The target was the phosphocarrier protein HPr from Lachnospiraceae. Its site comprised two helical stretches and their neighbouring loops.

Target sequence: MKQFDFVVQASVGIHARPAMQLVNLTRKFQSNIKLSYNGNSANAKNIVSVLMLRANQGAEVVFLINGPDEEEAYKQLQEFCETNL

Starting minibinder, 92 residues: SGAAEAVELIKVLLEVEESVVEDDELVRRIRRLKRKAERAERRAGSRGARREAERLVREYEDLADAIVRRTPNVDRRQYHKAKRLVREEFNQ

Folding the sequences together gives this model.
Amino acid sequence: MKQFDFVVQASVGIHARPAMQLVNLTRKFQSNIKLSYNGNSANAKNIVSVLMLRANQGAEVVFLINGPDEEEAYKQLQEFCETNL
Amino acid sequence: SGAAEAVELIKVLLEVEESVVEDDELVRRIRRLKRKAERAERRAGSRGARREAERLVREYEDLADAIVRRTPNVDRRQYHKAKRLVREEFNQ
């Protein structure tokens, strides 16, 4: 199991376009990926659940990654967040 | 404005729905609404843009309802939440 936190820099937050980009990435992995914010959690492969977190700019979010490809998912998700969020 | 953001949200939701819906008639409706949303996005800020966005919201709500009615084993709660997200975004 891998875990990291990230503070959202994107001005729109994790909203429509960034959320779709995130889901497109997370769906490539077999691992379960959970995204948590402010006491709520979402399956990061589910676009509606991610959007319902309402993680705006400045939100501290936590990714929990568990599965056979968790190391690669961890690496790519960290890079995605740094580049896109 | 909430109108422009709602149009973008509709586009994103339709992209996901297109990838999982198998009913040919519904896929054609999804694609048609995507094209309408793309045109509306290009006209953001123009006179009438908010009324156009509200029409798209209504069309999305109708399409989501049709998907729920016609798709066996669909997650109805997810579609109800999607409609709520779109309407709430529009009202901001």

On the target, Arg17, Met20, Ile47, Val48, Leu51 and Met52 lay in the helices, and Val12, His15, Ala16, Asn46 and Arg54 in the loops. The binder faced them with helices 1 and 4. All structures and binding effects described here were computed, not measured. Each set of mutations was made in the working design, the best binder so far, beginning with the starting sequence.

The first design carried Ala82Val in helix 4, where alanine grazed target Val48. Predicted affinity was lower. The binder could not be placed reliably, perhaps because a branched side chain needed more room than this position offered.

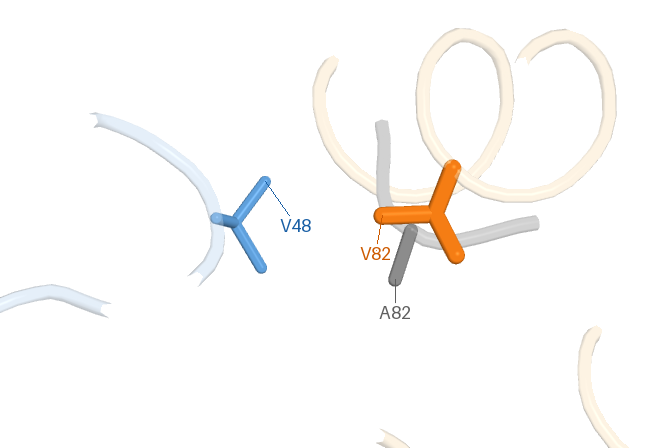
Ala82Val beside target Val48, with the old side chain in gray, the new one in orange and the target in blue. Throughout, dashed lines are the polar contacts of just the one model drawn; a bond that most other predictions lack is treated as absent in the text.

Glu8Tyr, Val12Asn and Glu88Tyr came next. Glu8 and Glu88 had formed salt bridges with target Arg17 and Arg54, respectively, while binder Val12 rested against target Ala16, Met20 and Ile47. This design was far less likely to bind, by the model. No clear arrangement emerged, plausibly because two charge pairs were removed and a polar amide entered a hydrophobic patch.

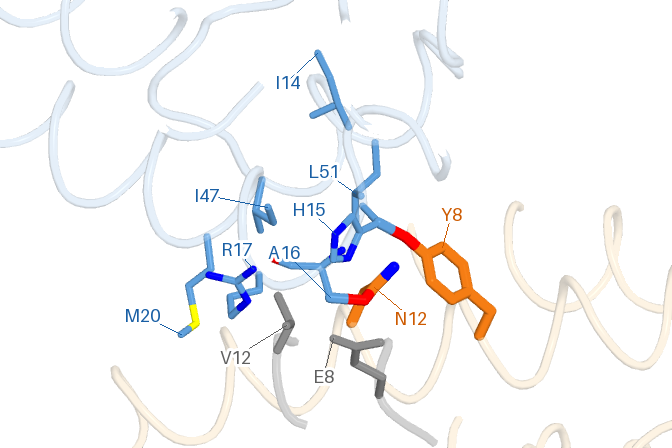
Val12Asn and Glu8Tyr near target Ala16, Arg17, Met20 and Ile47.

Leu9Ala, Lys11Arg and Val12Leu all fell in helix 1. Leu9 had brushed target Ala16 and Leu51, Lys11 sat near the similarly charged target Arg17, and binder Val12 covered the hydrophobic patch. Predicted affinity was much lower, and the new contacts were uncertain. Arginine kept the like charge, while the other mutations may have redistributed bulk unfavorably.

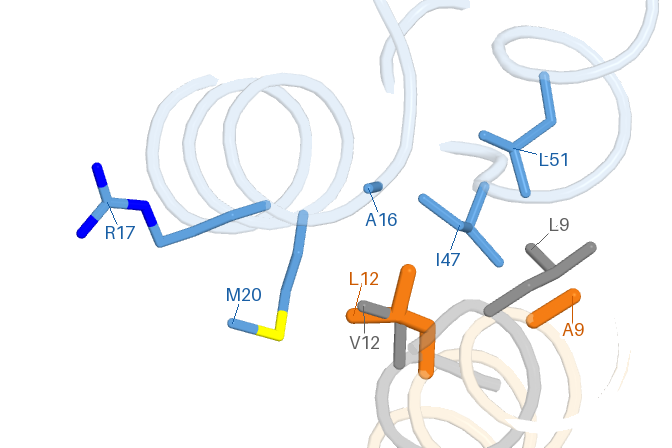
Val12Leu and Leu9Ala with target Ala16, Met20, Ile47 and Leu51.

Leu9Val and Val12Leu altered the same two hydrophobic residues beside target Ala16. The result was expected to be a weaker binder and had no dependable placement. Since the pair merely traded side chains, shape probably mattered as well as hydrophobicity.

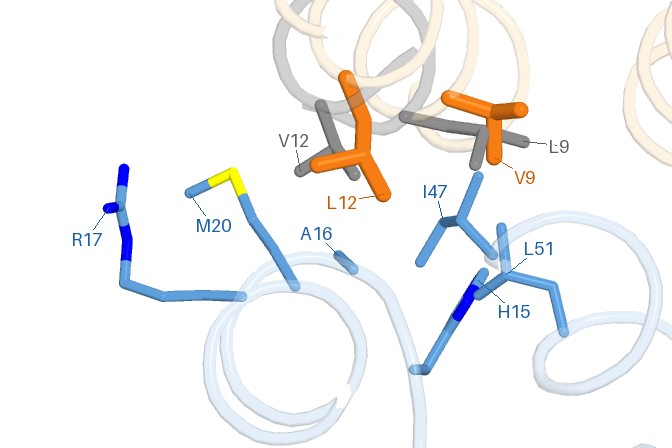
Val12Leu and Leu9Val facing target Ala16, Met20, Ile47 and Leu51.

Glu8Trp and Leu9Gly replaced the partner of target Arg17 and a light contact with target Ala16 and Leu51. The design was predicted to bind much more weakly. Its geometry was unresolved, but tryptophan cannot form a salt bridge, and glycine may have loosened helix 1.

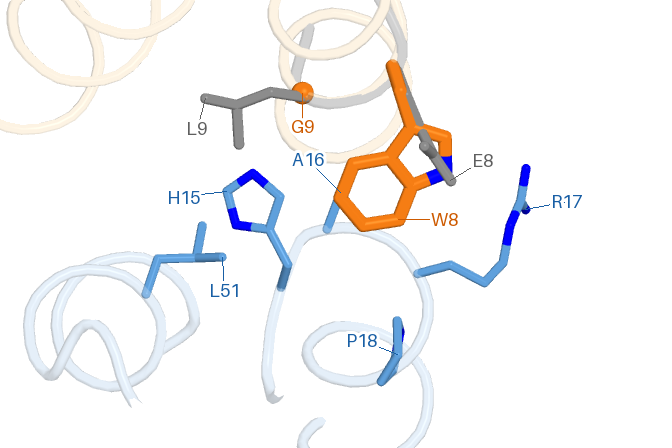
Glu8Trp and Leu9Gly, laid onto the working design's pose, near target Ala16, Arg17 and Leu51.

Another design combined Leu9Met, Glu15Trp and Glu89Tyr. Leu9 had lightly touched target Ala16 and Leu51, Glu15 skimmed target Met20, and Glu89 hydrogen-bonded to target His15. Binding was less likely, by the model. With no trustworthy complex to inspect, loss of that hydrogen bond was only one possible cause.

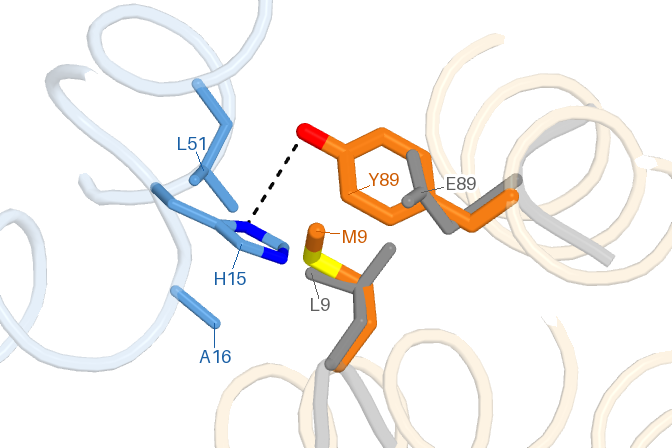
Leu9Met and Glu89Tyr around target His15, Ala16 and Leu51.

In helix 4, Gln78Val and Glu88Asn were paired. Gln78 had hydrogen-bonded to target Asn46 and leaned on target Val48, while Glu88 paired with target Arg54. Predicted affinity was lower, and the binder's position was unclear. Valine's side chain cannot hydrogen-bond and asparagine has no charge, so both polar links may have suffered.

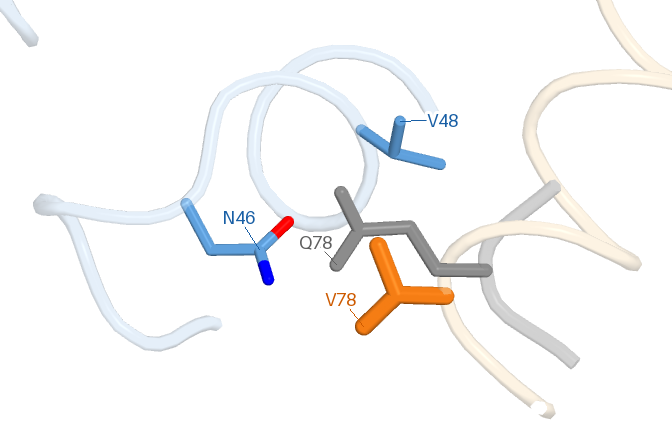
Gln78Val next to target Asn46 and Val48.

Leu9Phe and Glu88Trp put aromatic rings where the binder had grazed target Ala16 and Leu51 and bridged to target Arg54. The design was predicted to bind more weakly, with no settled interface. Crowding or the missing charge could have been responsible.

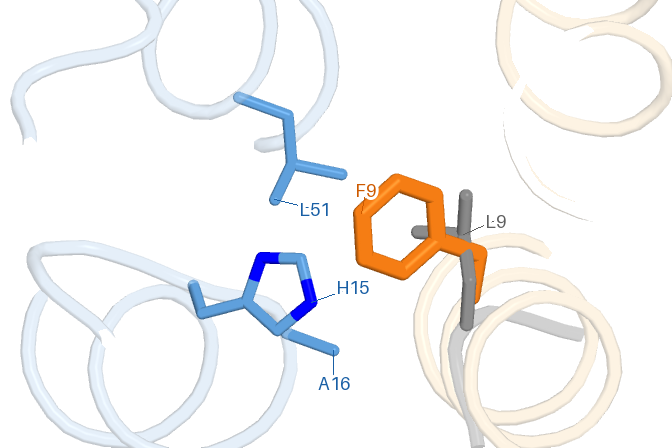
Leu9Phe with target His15, Ala16 and Leu51.

Tyr79Ile and Glu89Asp changed helix 4, where Tyr79 had no consistent target contact and Glu89 hydrogen-bonded to target His15. Predicted affinity was much higher, and this became the working design. Asp89 kept the hydrogen bond and also nestled against the histidine, while binder Lys81 gained contact with target Val48. The shorter acid may have allowed a closer fit, though Ile79, still without a steady contact, could have helped indirectly.

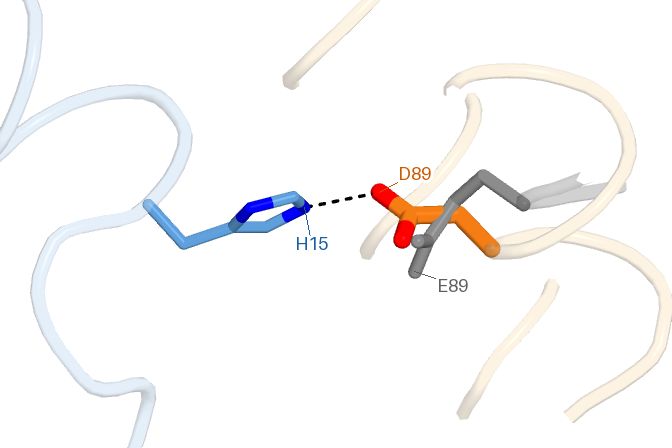
Glu89Asp beside target His15.

Leu9Tyr, Glu41Tyr and Leu85Trp followed. Leu9 now lay against target Leu51, Glu41 in helix 2 just reached target Arg17, and Leu85 covered target Leu51 and Met52. This was expected to be a much weaker binder. It could not be positioned with confidence, and the large rings may have overfilled the space around target Leu51.

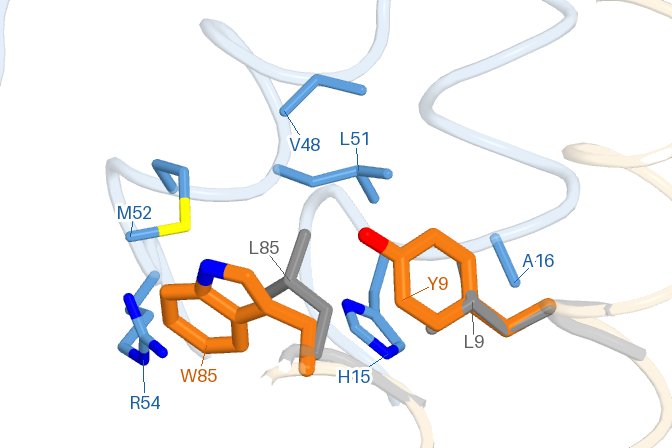
Leu85Trp and Leu9Tyr, overlaid on the working design's pose, near target Ala16, Leu51 and Met52.

Gln78Asp alone replaced the glutamine touching target Asn46 and Val48. The design was predicted to bind more tightly and became the working design. Asp78 preserved both contacts, and binder Leu9 gained packing against target Ala16. A short, charged acceptor may have suited the hydrogen bond to target Asn46 better than a flexible amide.

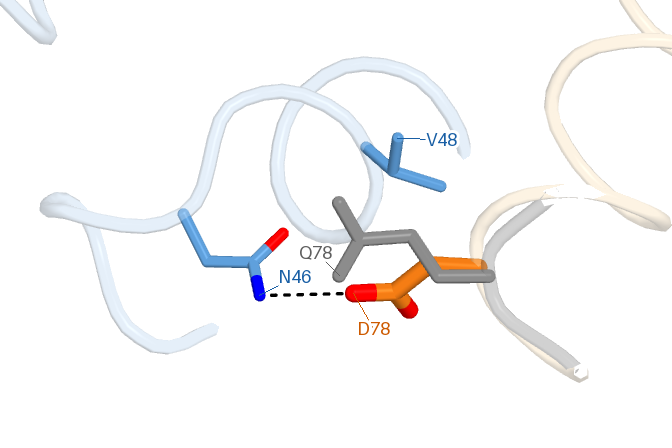
Gln78Asp with target Asn46 and Val48.

Glu5Leu, Leu85Glu and Asp89Tyr were tried together. Glu5 had no lasting contact, Leu85 met target Leu51 and Met52, and Asp89 held target His15. By the model, binding was far less likely, and the contacts could not be defined. A charge against hydrophobic residues was probably costly, as was perhaps a bulky ring beside the histidine.

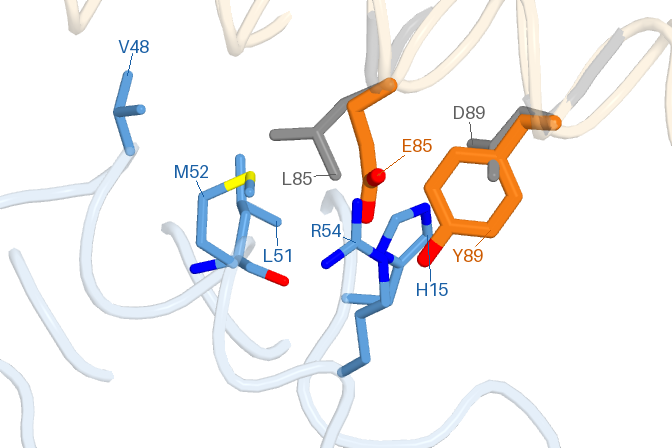
Leu85Glu and Asp89Tyr, superimposed on the working design's pose, near target His15, Leu51 and Met52.

Val12Leu and Val16Met enlarged two helix 1 valines, the first against target Ala16 and Met20, the second against target Ile47. Predicted affinity was much lower, with no convincing placement. Every design containing Leu12 had fared poorly, suggesting limited room there, although that mutation was never isolated.

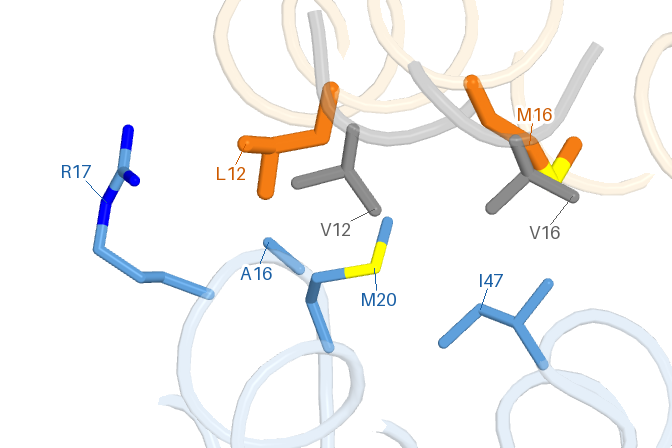
Val12Leu and Val16Met facing target Ala16, Met20 and Ile47.

The next design carried Glu8Phe, Leu9Met and Lys11Tyr. Glu8 had touched target Ala16 and paired with target Arg17, Leu9 contacted target Ala16 and Leu51, and Lys11 had no regular partner. It was predicted to bind much more weakly. Phe8 and Met9 kept their neighbours, Met9 added target His15, and Tyr11 remained unengaged. The salt bridge was gone, and nonpolar contact apparently did not compensate.

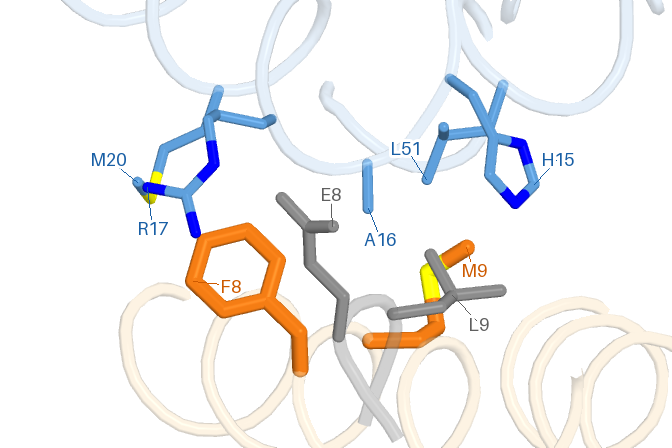
Leu9Met and Glu8Phe among target His15, Ala16, Arg17 and Leu51.

Glu5Arg, Asp24Pro and Lys81Asn spanned helices 1, 2 and 4. Only Lys81 had steadily contacted the target, at Val48 and Met52. The result was expected to be a stronger binder and became the working design. Arg5 brushed target Val12 and His15, Pro24 made no steady contact, and Asn81 retained only target Met52. These contacts did not explain the gain.

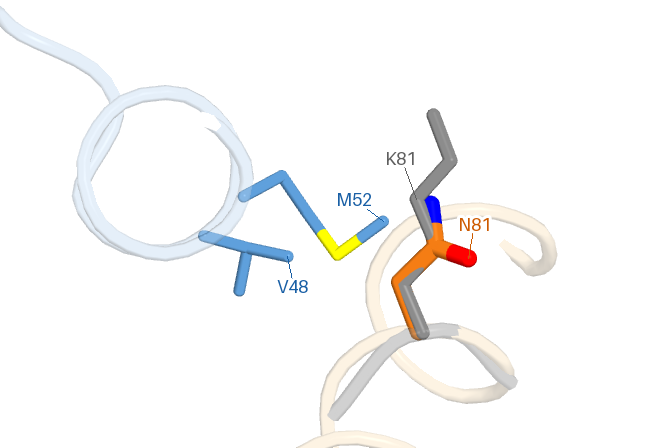
Lys81Asn near target Val48 and Met52.

Leu85Val shortened the side chain spanning target Leu51 and Met52. Predicted affinity was lower. Valine kept its packing only with the methionine, suggesting that leucine's reach was needed to cover both.

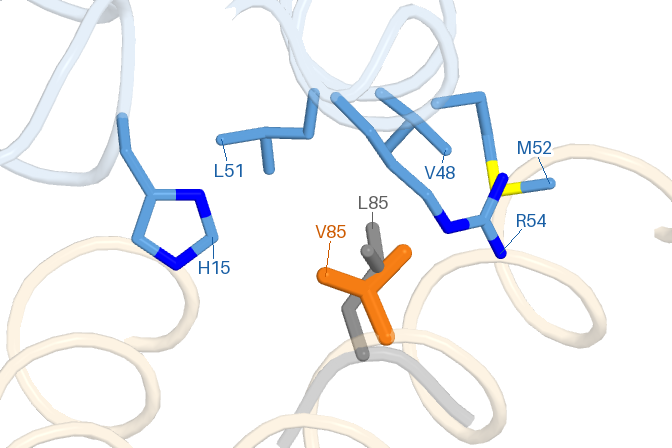
Leu85Val beside target Leu51 and Met52.

Leu9Ser and Asp89Gln changed the leucine against target Ala16 and Leu51 and the acid bonded to target His15. This design was far less likely to bind, by the model. Both new residues made only glancing contacts, and binder Asp78 lost its packing with target Val48. Binder Arg5 and Glu8 gained hydrogen bonds to the target's Val12 backbone and His15, respectively, but these seemingly could not offset the losses.

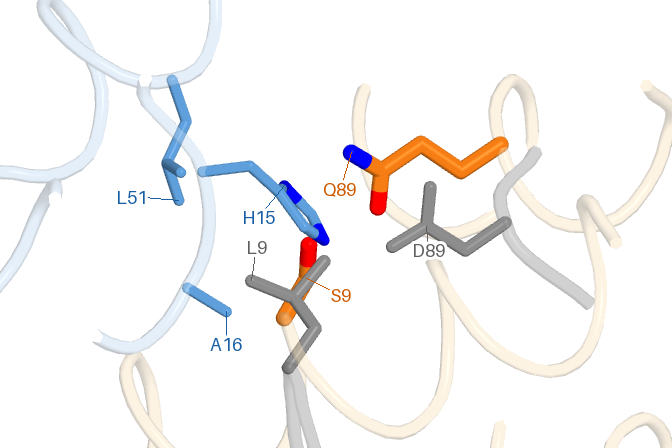
Leu9Ser and Asp89Gln around target His15, Ala16 and Leu51.

Leu9Ala and Glu88Asp trimmed that same leucine and the salt-bridge partner of target Arg54. The design was predicted to bind more weakly. Ala9 only skimmed target His15, and Asp88 scarcely reached the arginine. Binder Asp89 took over the salt bridge but lost its hydrogen bond to target His15, which binder Arg5 now engaged. The shorter side chains probably could not sustain the earlier arrangement.

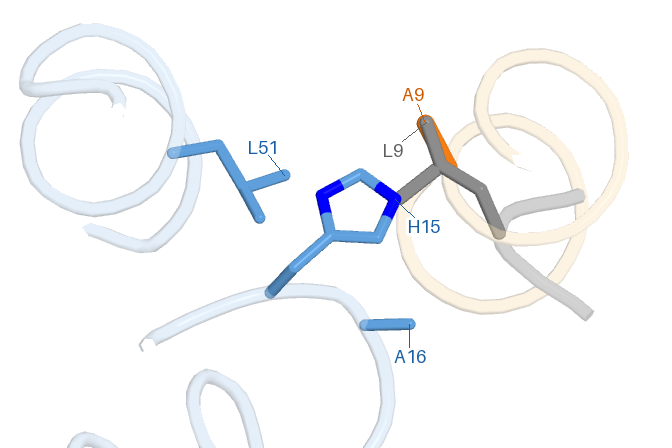
Leu9Ala with target His15, Ala16 and Leu51.

The best design overall carried Glu5Arg, Asp24Pro, Gln78Asp, Tyr79Ile, Lys81Asn and Glu89Asp. Its predicted affinity was much higher than that of the starting binder, and its interface was modelled with confidence.

Final sequence: SGAARAVELIKVLLEVEESVVEDPELVRRIRRLKRKAERAERRAGSRGARREAERLVREYEDLADAIVRRTPNVDRRDIHNAKRLVREDFNQ

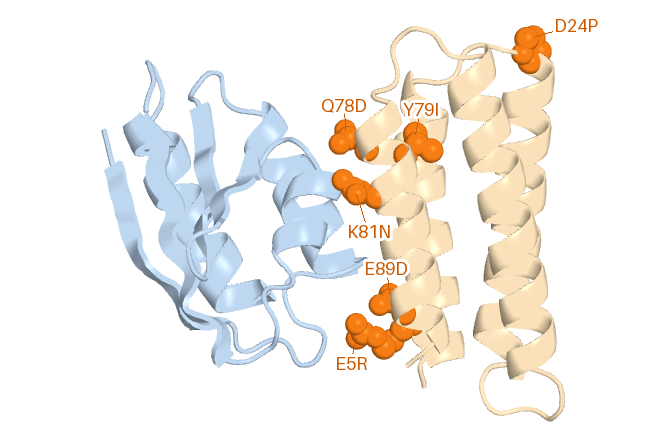
The final complex, with the target in pale blue, the binder in pale orange and side chains that differ from the start as orange spheres.

The predictions favored a hydrophobic centre of closely sized aliphatic side chains: binder Leu9 against target Ala16 and Leu51, binder Val12 against target Ala16, Arg17 and Met20, binder Val16 against target Ile47, and binder Leu85 across target Leu51 and Met52. Of these, only position 85 was tested alone.

Around that centre they favored acids of suitable length: aspartate at binder positions 78 and 89 for hydrogen bonds to target Asn46 and His15, and the longer glutamate at 88 to reach target Arg54. Target Arg17 also had an acidic partner, initially binder Glu8 and finally binder Glu15. The predictions disfavored valine at binder positions 82 and 85 and, on the evidence of combined mutations, bulkier, smaller or polar residues in the centre and aromatic or neutral replacements for the surrounding acids.